Mutations in a minibinder against a DOT1 domain-containing protein

The binder covered a largely helical surface of a DOT1 domain-containing protein, where two tryptophans and a leucine lay among arginines, with aspartates in the neighbouring loops. The 87-residue minibinder met this surface with its first helix and its second and third strands. All structures and binding outcomes reported here came from computation, and none was measured.

Target sequence: MLELAKVTEDDIVVDLGSGDGRIIVMAAEEFGARSIGIEVDPLRVRWSRWVIRRHGLEQKVNVIQKNFFDQSLEIATVVCLFQRQNTNNQLKAKLAGELRTGTRVVSHMYTFEGWIPAISTKNPNLYLYIM

Starting binder sequence: NELEELIEELEELGEEMAELLEEELGEGIKIDPSLKFRPPSSATSISVKTITEKEKDGTVTYTLVVTLEDGGEITLKISGKKVEPPQ

Backbone model:
Amino acid sequence: MLELAKVTEDDIVVDLGSGDGRIIVMAAEEFGARSIGIEVDPLRVRWSRWVIRRHGLEQKVNVIQKNFFDQSLEIATVVCLFQRQNTNNQLKAKLAGELRTGTRVVSHMYTFEGWIPAISTKNPNLYLYIM
Amino acid sequence: NELEELIEELEELGEEMAELLEEELGEGIKIDPSLKFRPPSSATSISVKTITEKEKDGTVTYTLVVTLEDGGEITLKISGKKVEPPQ
Repeated sequence: MLELAKVTEDDIVVDLGSGDGRIIVMAAEEFGARSIGIEVDPLRVRWSRWVIRRHGLEQKVNVIQKNFFDQSLEIATVVCLFQRQNTNNQLKAKLAGELRTGTRVVSHMYTFEGWIPAISTKNPNLYLYIM
Repeated sequence: NELEELIEELEELGEEMAELLEEELGEGIKIDPSLKFRPPSSATSISVKTITEKEKDGTVTYTLVVTLEDGGEITLKISGKKVEPPQ
């Protein structure tokens, strides 16, 4: 996902449903970017924060325990997600209304109905959108 | 030493996560975390971290795996059973 979005150290990567923190840690370690994970599950939040601390990444990587529909995304220069098709479609208005022009959105597996990806890949299935 | 410190960190993490799971499942539910090792490792740098959630028969299990740089693994399991109040 991060290579497809051409993430650099100047980016702020937001991961919607950050889970165990794999994407947000990689954004900081491999790409030098700042990153924010948004996750509702308190166990995944606690786990990912431990991982972040263990890697010494606390200055670049944050996790917010919140429903991502309730969190402003305007700071993001890259948005990553692996959500189901219906959740993606529900996010369309939020993404279009909150993201700055030129912000890159990368979705794993699922598209945004009615949007045309700038890039589509297989193995893995990734869809890049430029807002 | 550093490996013992890592093990202690994971034990503390397991206790904290068990408390969080108890809060998710409701009052009166107590969960004891278990920590198991696939030995042995002298490495203390972690390379892969995963969490897997599974629910079966009302039991929710989180399995957390820390893979060490030399191929060793530390597995933490946290399980709880959802309790429906009878009435």

Target residues are labelled as such throughout; all others belong to the binder. In the starting model, helix 1 laid Leu6, Leu10, Leu13, Met17, Leu20 and Leu21 along the patch formed by target Leu43, Trp47 and Trp50. Glu9 and Glu16 formed salt bridges with target Arg54 and Arg46, respectively. From the strands, Lys49, Ile51, Leu64 and Val66 also contacted target Trp47. Each mutant was made from the best design so far and compared with it.

Mutant 1. T52V scored below the starting design and was dropped. Thr52, on strand 2, had made no persistent target contact, and the valine mutant had no reliable binding pose. The swap replaced a hydroxyl with a methyl at nearly constant size, but the contacts did not explain its cost.

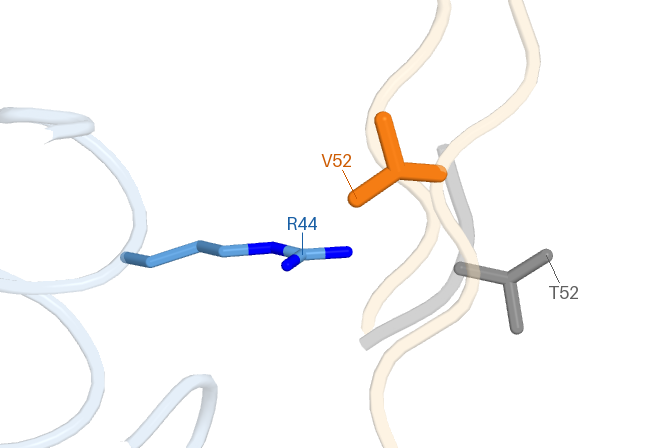
T52V beside target Arg44, with the old side chain in gray, the new one in orange and target residues in blue. In every panel, a dashed line is a polar contact in that particular model; some don't hold up in repeat predictions, and the text doesn't count them.

Mutant 2. L10M was predicted to destabilize the complex and was not kept. Leu10, in helix 1, had rested against target Trp50, whereas the methionine mutant could not be placed with confidence. A compact, branched side chain may suit that ring better than a longer, more flexible one.

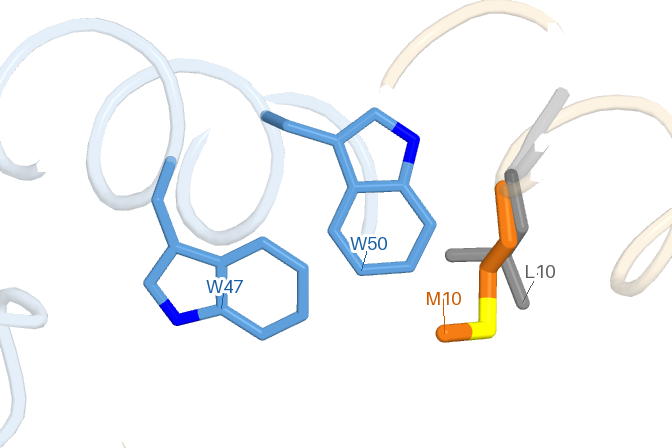
L10M with target Trp47 and Trp50.

Mutant 3. The combination L21W, I51T and E53D scored below the starting design, which remained the best so far. Leu21 in helix 1 had touched target Leu43. On strand 2, Ile51 had lain against target Asp20 and Trp47, and Glu53 had paired with target Arg44. No dependable pose emerged. Added bulk, lost nonpolar surface or a shorter acid could each have contributed.

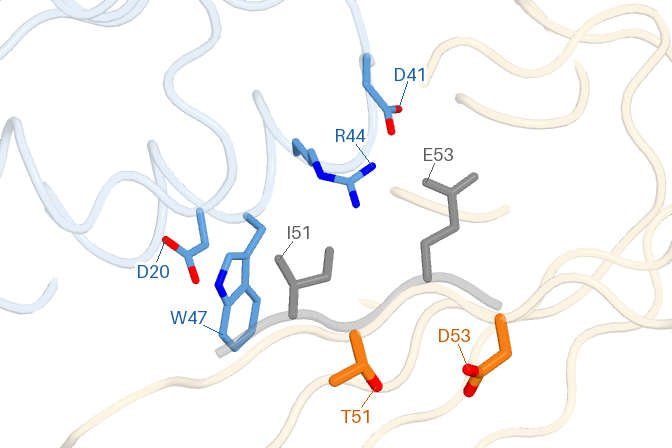
I51T and E53D laid onto the earlier design's pose, with target Asp20, Asp41, Arg44 and Trp47.

Mutant 4. E53I scored about level with the starting design and was not adopted. Glu53 had formed a salt bridge with target Arg44 but also sat near the like charge of target Asp41. Isoleucine removed both interactions and lay against target Arg44 instead. Tyr62 gained contact with target Asp41, while Thr44 lost a backbone hydrogen bond to target Arg54. These gains and losses may have cancelled.

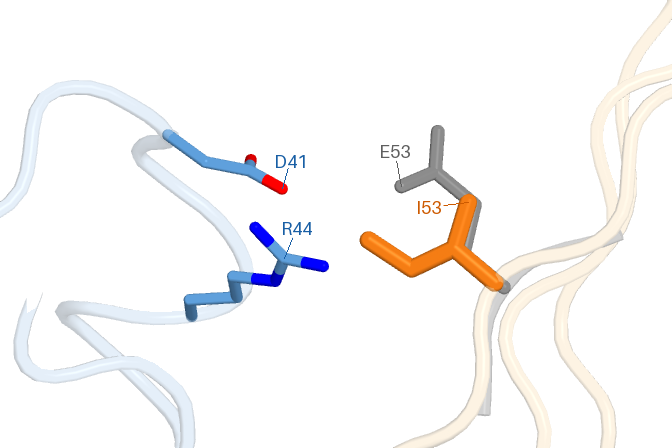
E53I with target Asp41 and Arg44.

Mutant 5. E24K was predicted to stabilize the complex and became the best design so far. Glu24, in helix 1, had only grazed target Leu43, but lysine formed a salt bridge with target Asp41. Offering a positive charge to this acidic loop residue was a plausible source of the gain. Tyr62 also came against target Asp41, and Glu9 and Lys49 against target Trp50. Ile46 lost contact with target Trp50 and Arg54, and Thr44 lost its backbone hydrogen bond to the latter.

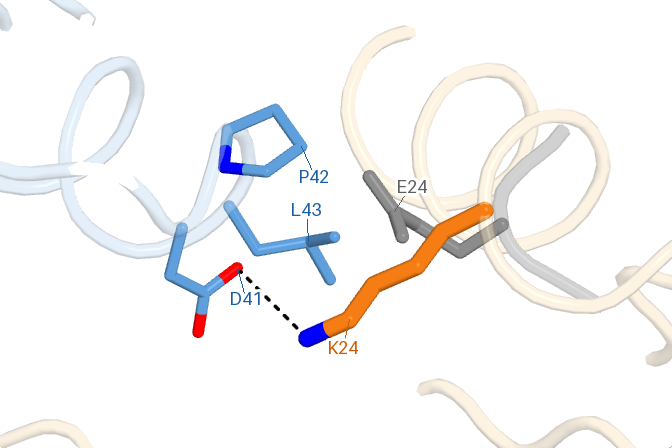
E24K with target Asp41, Pro42 and Leu43.

Mutant 6. Together, L6K, Y62W and L64I scored far below the E24K design and were discarded. Leu6 had been only lightly in touch with target Trp50 and Arg54. On strand 3, Tyr62 had hydrogen-bonded to target Asp41 and touched target Leu43, while Leu64 had contacted target Trp47. The mutant had no reliable pose. Losing the tyrosine hydroxyl or placing lysine near an arginine might have been responsible, but neither was tested alone.

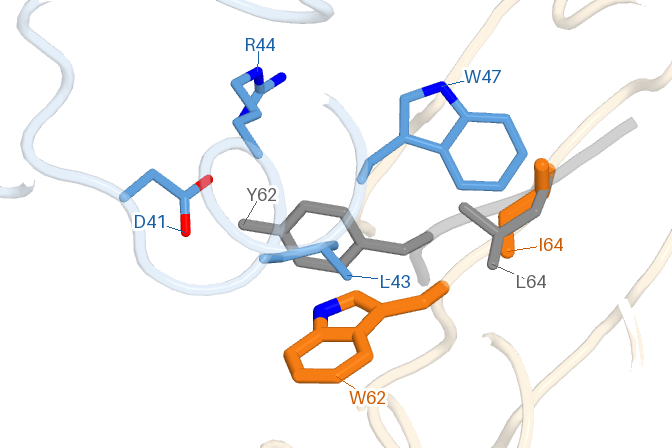
Y62W and L64I with target Asp41, Leu43, Arg44 and Trp47.

Mutant 7. K30I, P39D, T50L and T52P were jointly predicted to destabilize the complex greatly and were not retained. Lys30 on strand 1, Pro39 in a loop and Thr52 had no lasting target contacts, and Thr50 on strand 2 only brushed target Trp47. Lost contacts therefore hardly accounted for the uncertain pose. Proline lacks a backbone amide hydrogen and may have disrupted strand 2, although its effect was not isolated.

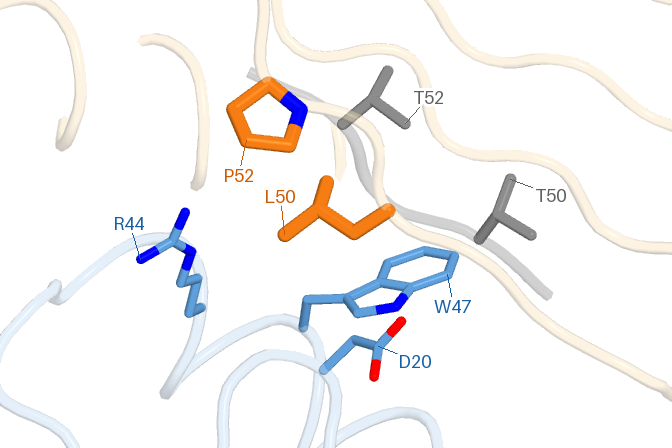
T50L and T52P with target Asp20, Arg44 and Trp47.

Mutant 8. The set E9K, E16Q, L21I and Y62L scored far below the best design so far and was dropped. It removed the acids that had paired with target Arg54 and Arg46, along with the hydroxyl bonded to target Asp41. It also reshaped a side chain touching target Leu43. No convincing pose remained, possibly because several polar anchors disappeared at once.

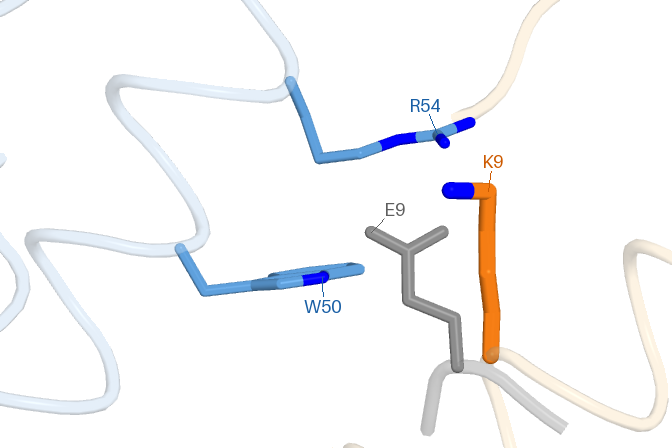
E9K laid onto the earlier design's pose, with target Trp50 and Arg54.

Mutant 9. L21F was predicted to destabilize the complex by a large margin and was rejected. Phenylalanine still contacted target Leu43, as leucine had. Elsewhere, Lys49 lost a hydrogen bond to target His55, and Ile46 regained contact with target Arg54. These modest changes did not explain the size of the drop, though the rigid ring may have fitted this site less well.

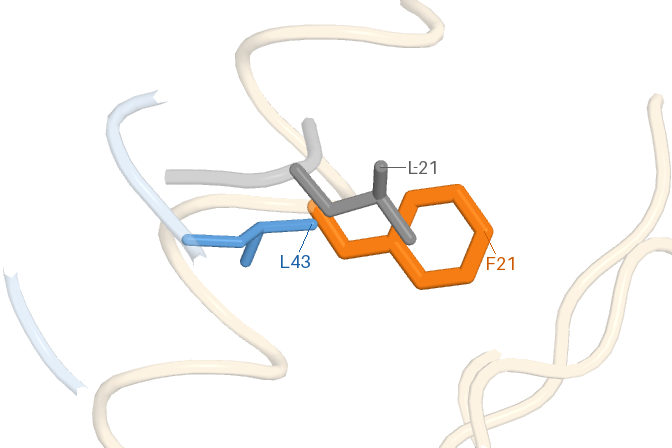
L21F with target Leu43.

Mutant 10. P40A, T50L and L64A together scored above the E24K design, and all three were carried forward. Loop position 40 made no persistent contact before or after. Where Thr50 had only brushed target Trp47, leucine lay against both that ring and target Arg44, and the smaller Ala64 still touched target Trp47. Val48 gained contacts with target Trp47 and Val51, and Ile46 with target Arg54. Lys49 lost its packing on target Trp50 and Val51, and Glu9 its packing on target Trp50. Shrinking residue 64 may have let strand 2 settle differently around the tryptophan. No single mutation could be credited, and T50L had also been part of mutant 7.

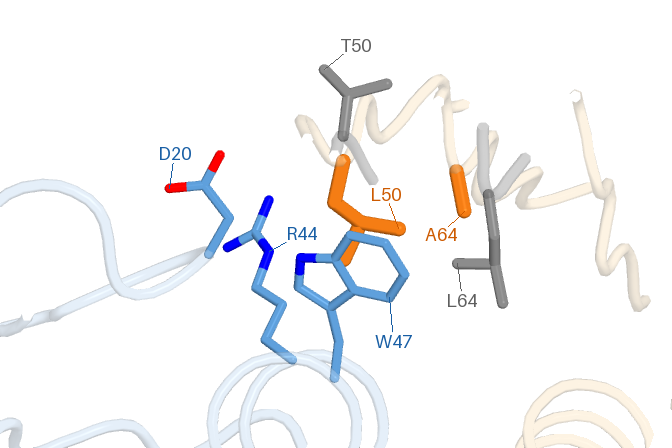
T50L and L64A with target Asp20, Arg44 and Trp47.

Mutant 11. With L13F, M17G and K49E, the design scored far below mutant 10, which stayed the best so far. Leu13 had spanned target Arg46, Trp47 and Trp50, and Met17 had covered target Leu43 and Trp47. Lys49 had lightly touched target Asp20 and Trp47. The mutant could not be confidently placed. Glycine removes side-chain packing and weakens helices, phenylalanine might have crowded the centre, and glutamate might have been repelled by target Asp20.

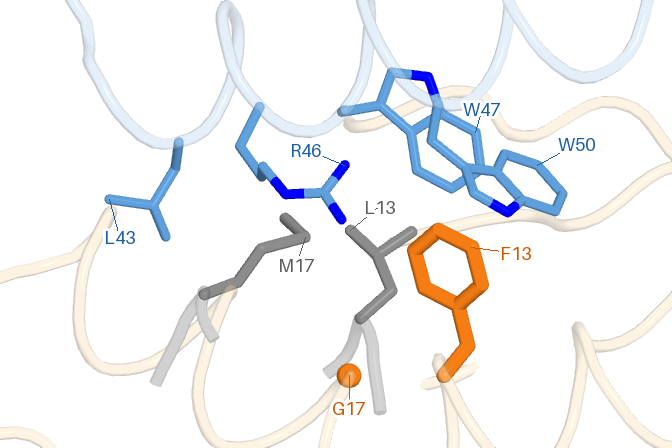
L13F and M17G laid onto the earlier design's pose, with target Leu43, Arg46, Trp47 and Trp50.

Mutant 12. A large destabilization was predicted for L13V, L21E, L50H and A64L, and none was kept. All four positions had made packing contacts: Leu21 with target Leu43, and the others with target Trp47. No trustworthy pose was found. A shorter side chain at 13, polar groups at 21 and 50, and restored bulk at 64 could each have disturbed the fit.

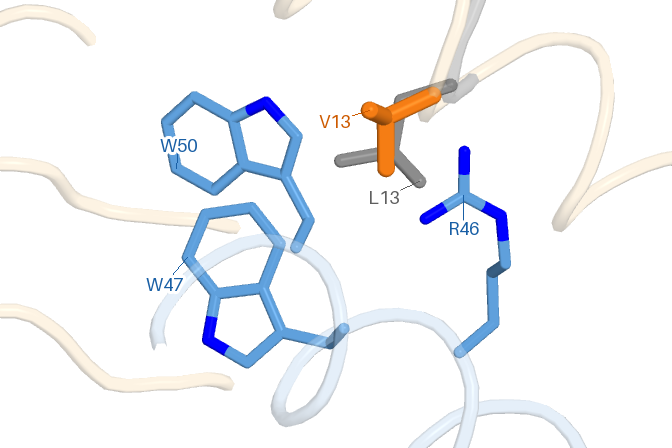
L13V with target Arg46, Trp47 and Trp50.

Mutant 13. L6I, L13W, L50Y and Y62I in combination scored far below the best design so far and were set aside. Leu6 had rested on target Trp50, Leu13 and Leu50 had both contacted target Trp47, and Tyr62 had bonded to target Asp41. The binding pose became uncertain. Two large rings may have overfilled the space around the tryptophan, and isoleucine could not replace the tyrosine's hydrogen bond.

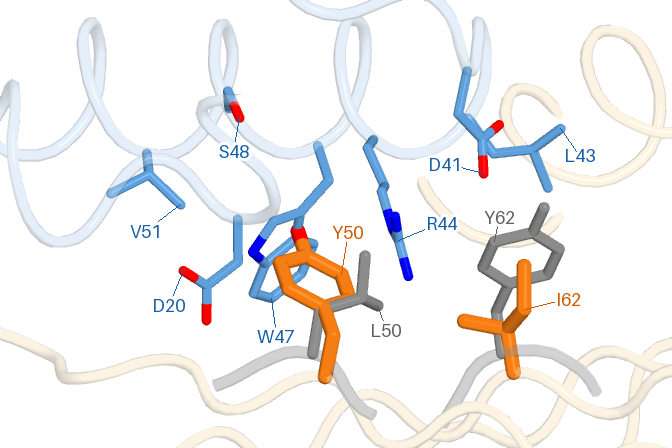
L50Y and Y62I laid onto the earlier design's pose, with target Asp20, Asp41, Leu43, Arg44, Trp47, Ser48 and Val51.

Mutant 14. L13E, L50I and A64Q were together predicted to destabilize the complex severely and were discarded. All three replaced residues had contacted target Trp47, and no reliable pose survived. Burying an acid and an amide against this ring was probably costly, even with target Arg46 nearby. Leu13 had now been replaced in four mutants that fared far worse, though never on its own.

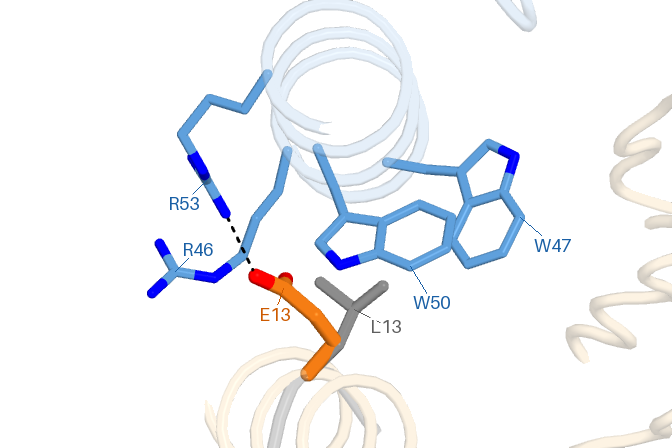
L13E with target Arg46, Trp47, Trp50 and Arg53.

Mutant 15. K49Y, T52V and V83I left predicted stability essentially unchanged and were not adopted. Tyr49 kept the lysine's light contacts with target Asp20 and Trp47 and also grazed target Arg22. Thr52 had by now acquired a hydrogen bond to target Arg44, which valine reduced to a slight touch. Loop position 83 had no lasting contact in either form. Leu6 and the Ala43 backbone gained contacts with target Arg54 as Ile46 lost one. Small gains may have offset the lost hydrogen bond.

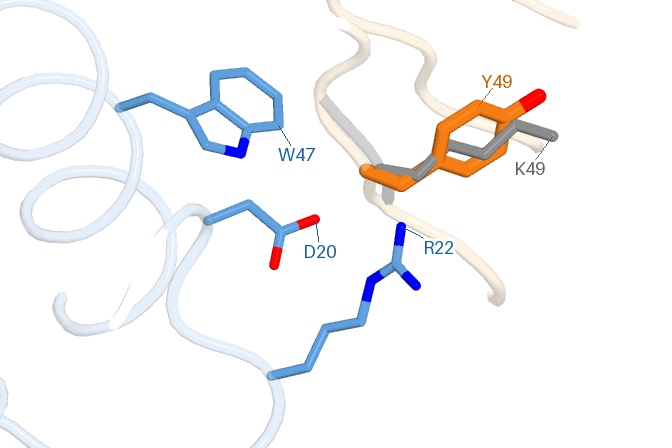
K49Y with target Asp20, Arg22 and Trp47.

Mutant 16. E9K alone scored far below the best design so far and was rejected. Glu9 had hydrogen-bonded to target Trp50 and formed a salt bridge with target Arg54, whereas the lysine mutant had no dependable pose. Lysine probably gave up both interactions and brought a like charge near the arginine. This mutation could by itself have accounted for the decline of mutant 8.

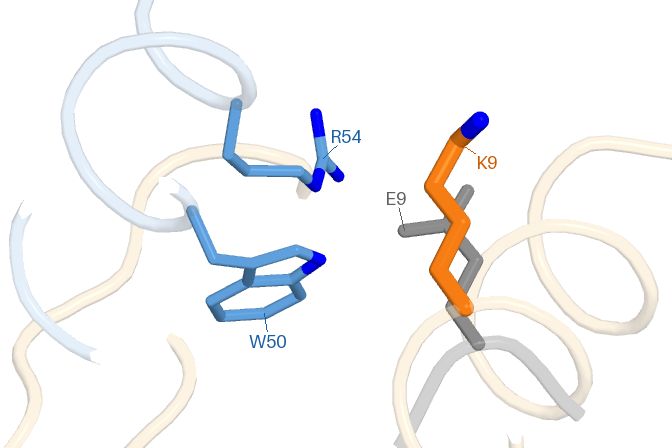
E9K with target Trp50 and Arg54.

Mutant 17. S45I, S47D, V48A and K49Y were jointly predicted to stabilize the complex relative to mutant 10, and all were kept. Neither serine had made a persistent contact. Ile45, in a loop, now brushed target Trp50 and Arg54, and Asp47, on strand 2, formed a salt bridge with target Arg22. Ala48 retained the valine's contact with target Trp47 but not with target Val51, and Tyr49 lightly touched target Asp20, Arg22 and Trp47. Glu9 regained packing on target Trp50, while Ile46 left target Arg54. The new salt bridge was a plausible contributor, although S47D was not tested alone.

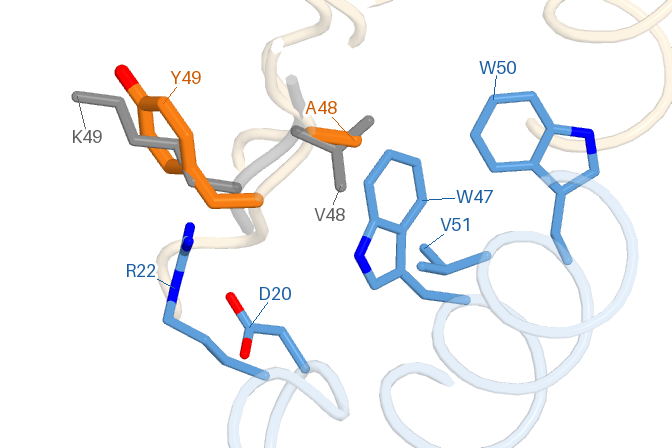
V48A and K49Y with target Asp20, Arg22, Trp47, Trp50 and Val51.

Mutant 17 was the best design overall, carrying E24K, P40A, S45I, S47D, V48A, K49Y, T50L and L64A. It scored far above the starting design, and its interface was predicted with confidence.

Final binder sequence: NELEELIEELEELGEEMAELLEEKLGEGIKIDPSLKFRPASSATIIDAYLITEKEKDGTVTYTAVVTLEDGGEITLKISGKKVEPPQ

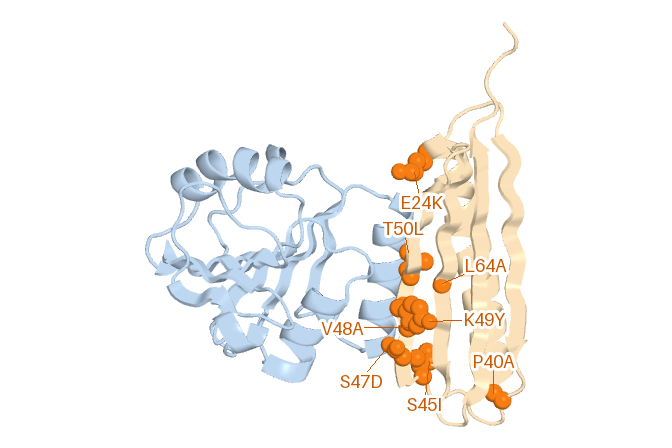
The whole final complex, with the target in pale blue, the binder in pale orange and side chains that differ from the start as orange spheres.

The predictions favored an aliphatic helix face over the target's nonpolar patch: Leu6 and Leu10 on target Trp50, Leu13 across both tryptophans, and Met17, Leu20 and Leu21 on target Leu43. From the strands, they favored Leu50 with the small Ala48 and Ala64 around target Trp47, a combination reached only through grouped mutations. Val66 completed the cover of target Trp50.

At the rim, the favored designs matched target Arg54, Arg46 and Arg22 with Glu9, Glu16 and Asp47, respectively. Tyr62 and Thr52 supplied hydrogen bonds to target Asp41 and Arg44, and the Leu50 backbone bonded to target Asp20. Lysine at 24 was favored when introduced, although its salt bridge was not among the final model's main contacts. The clearest changes to avoid were lysine at 9 and phenylalanine at 21, followed by methionine at 10. Less directly, the predictions argued against replacing Leu13 or Tyr62 and against burying polar side chains on target Trp47.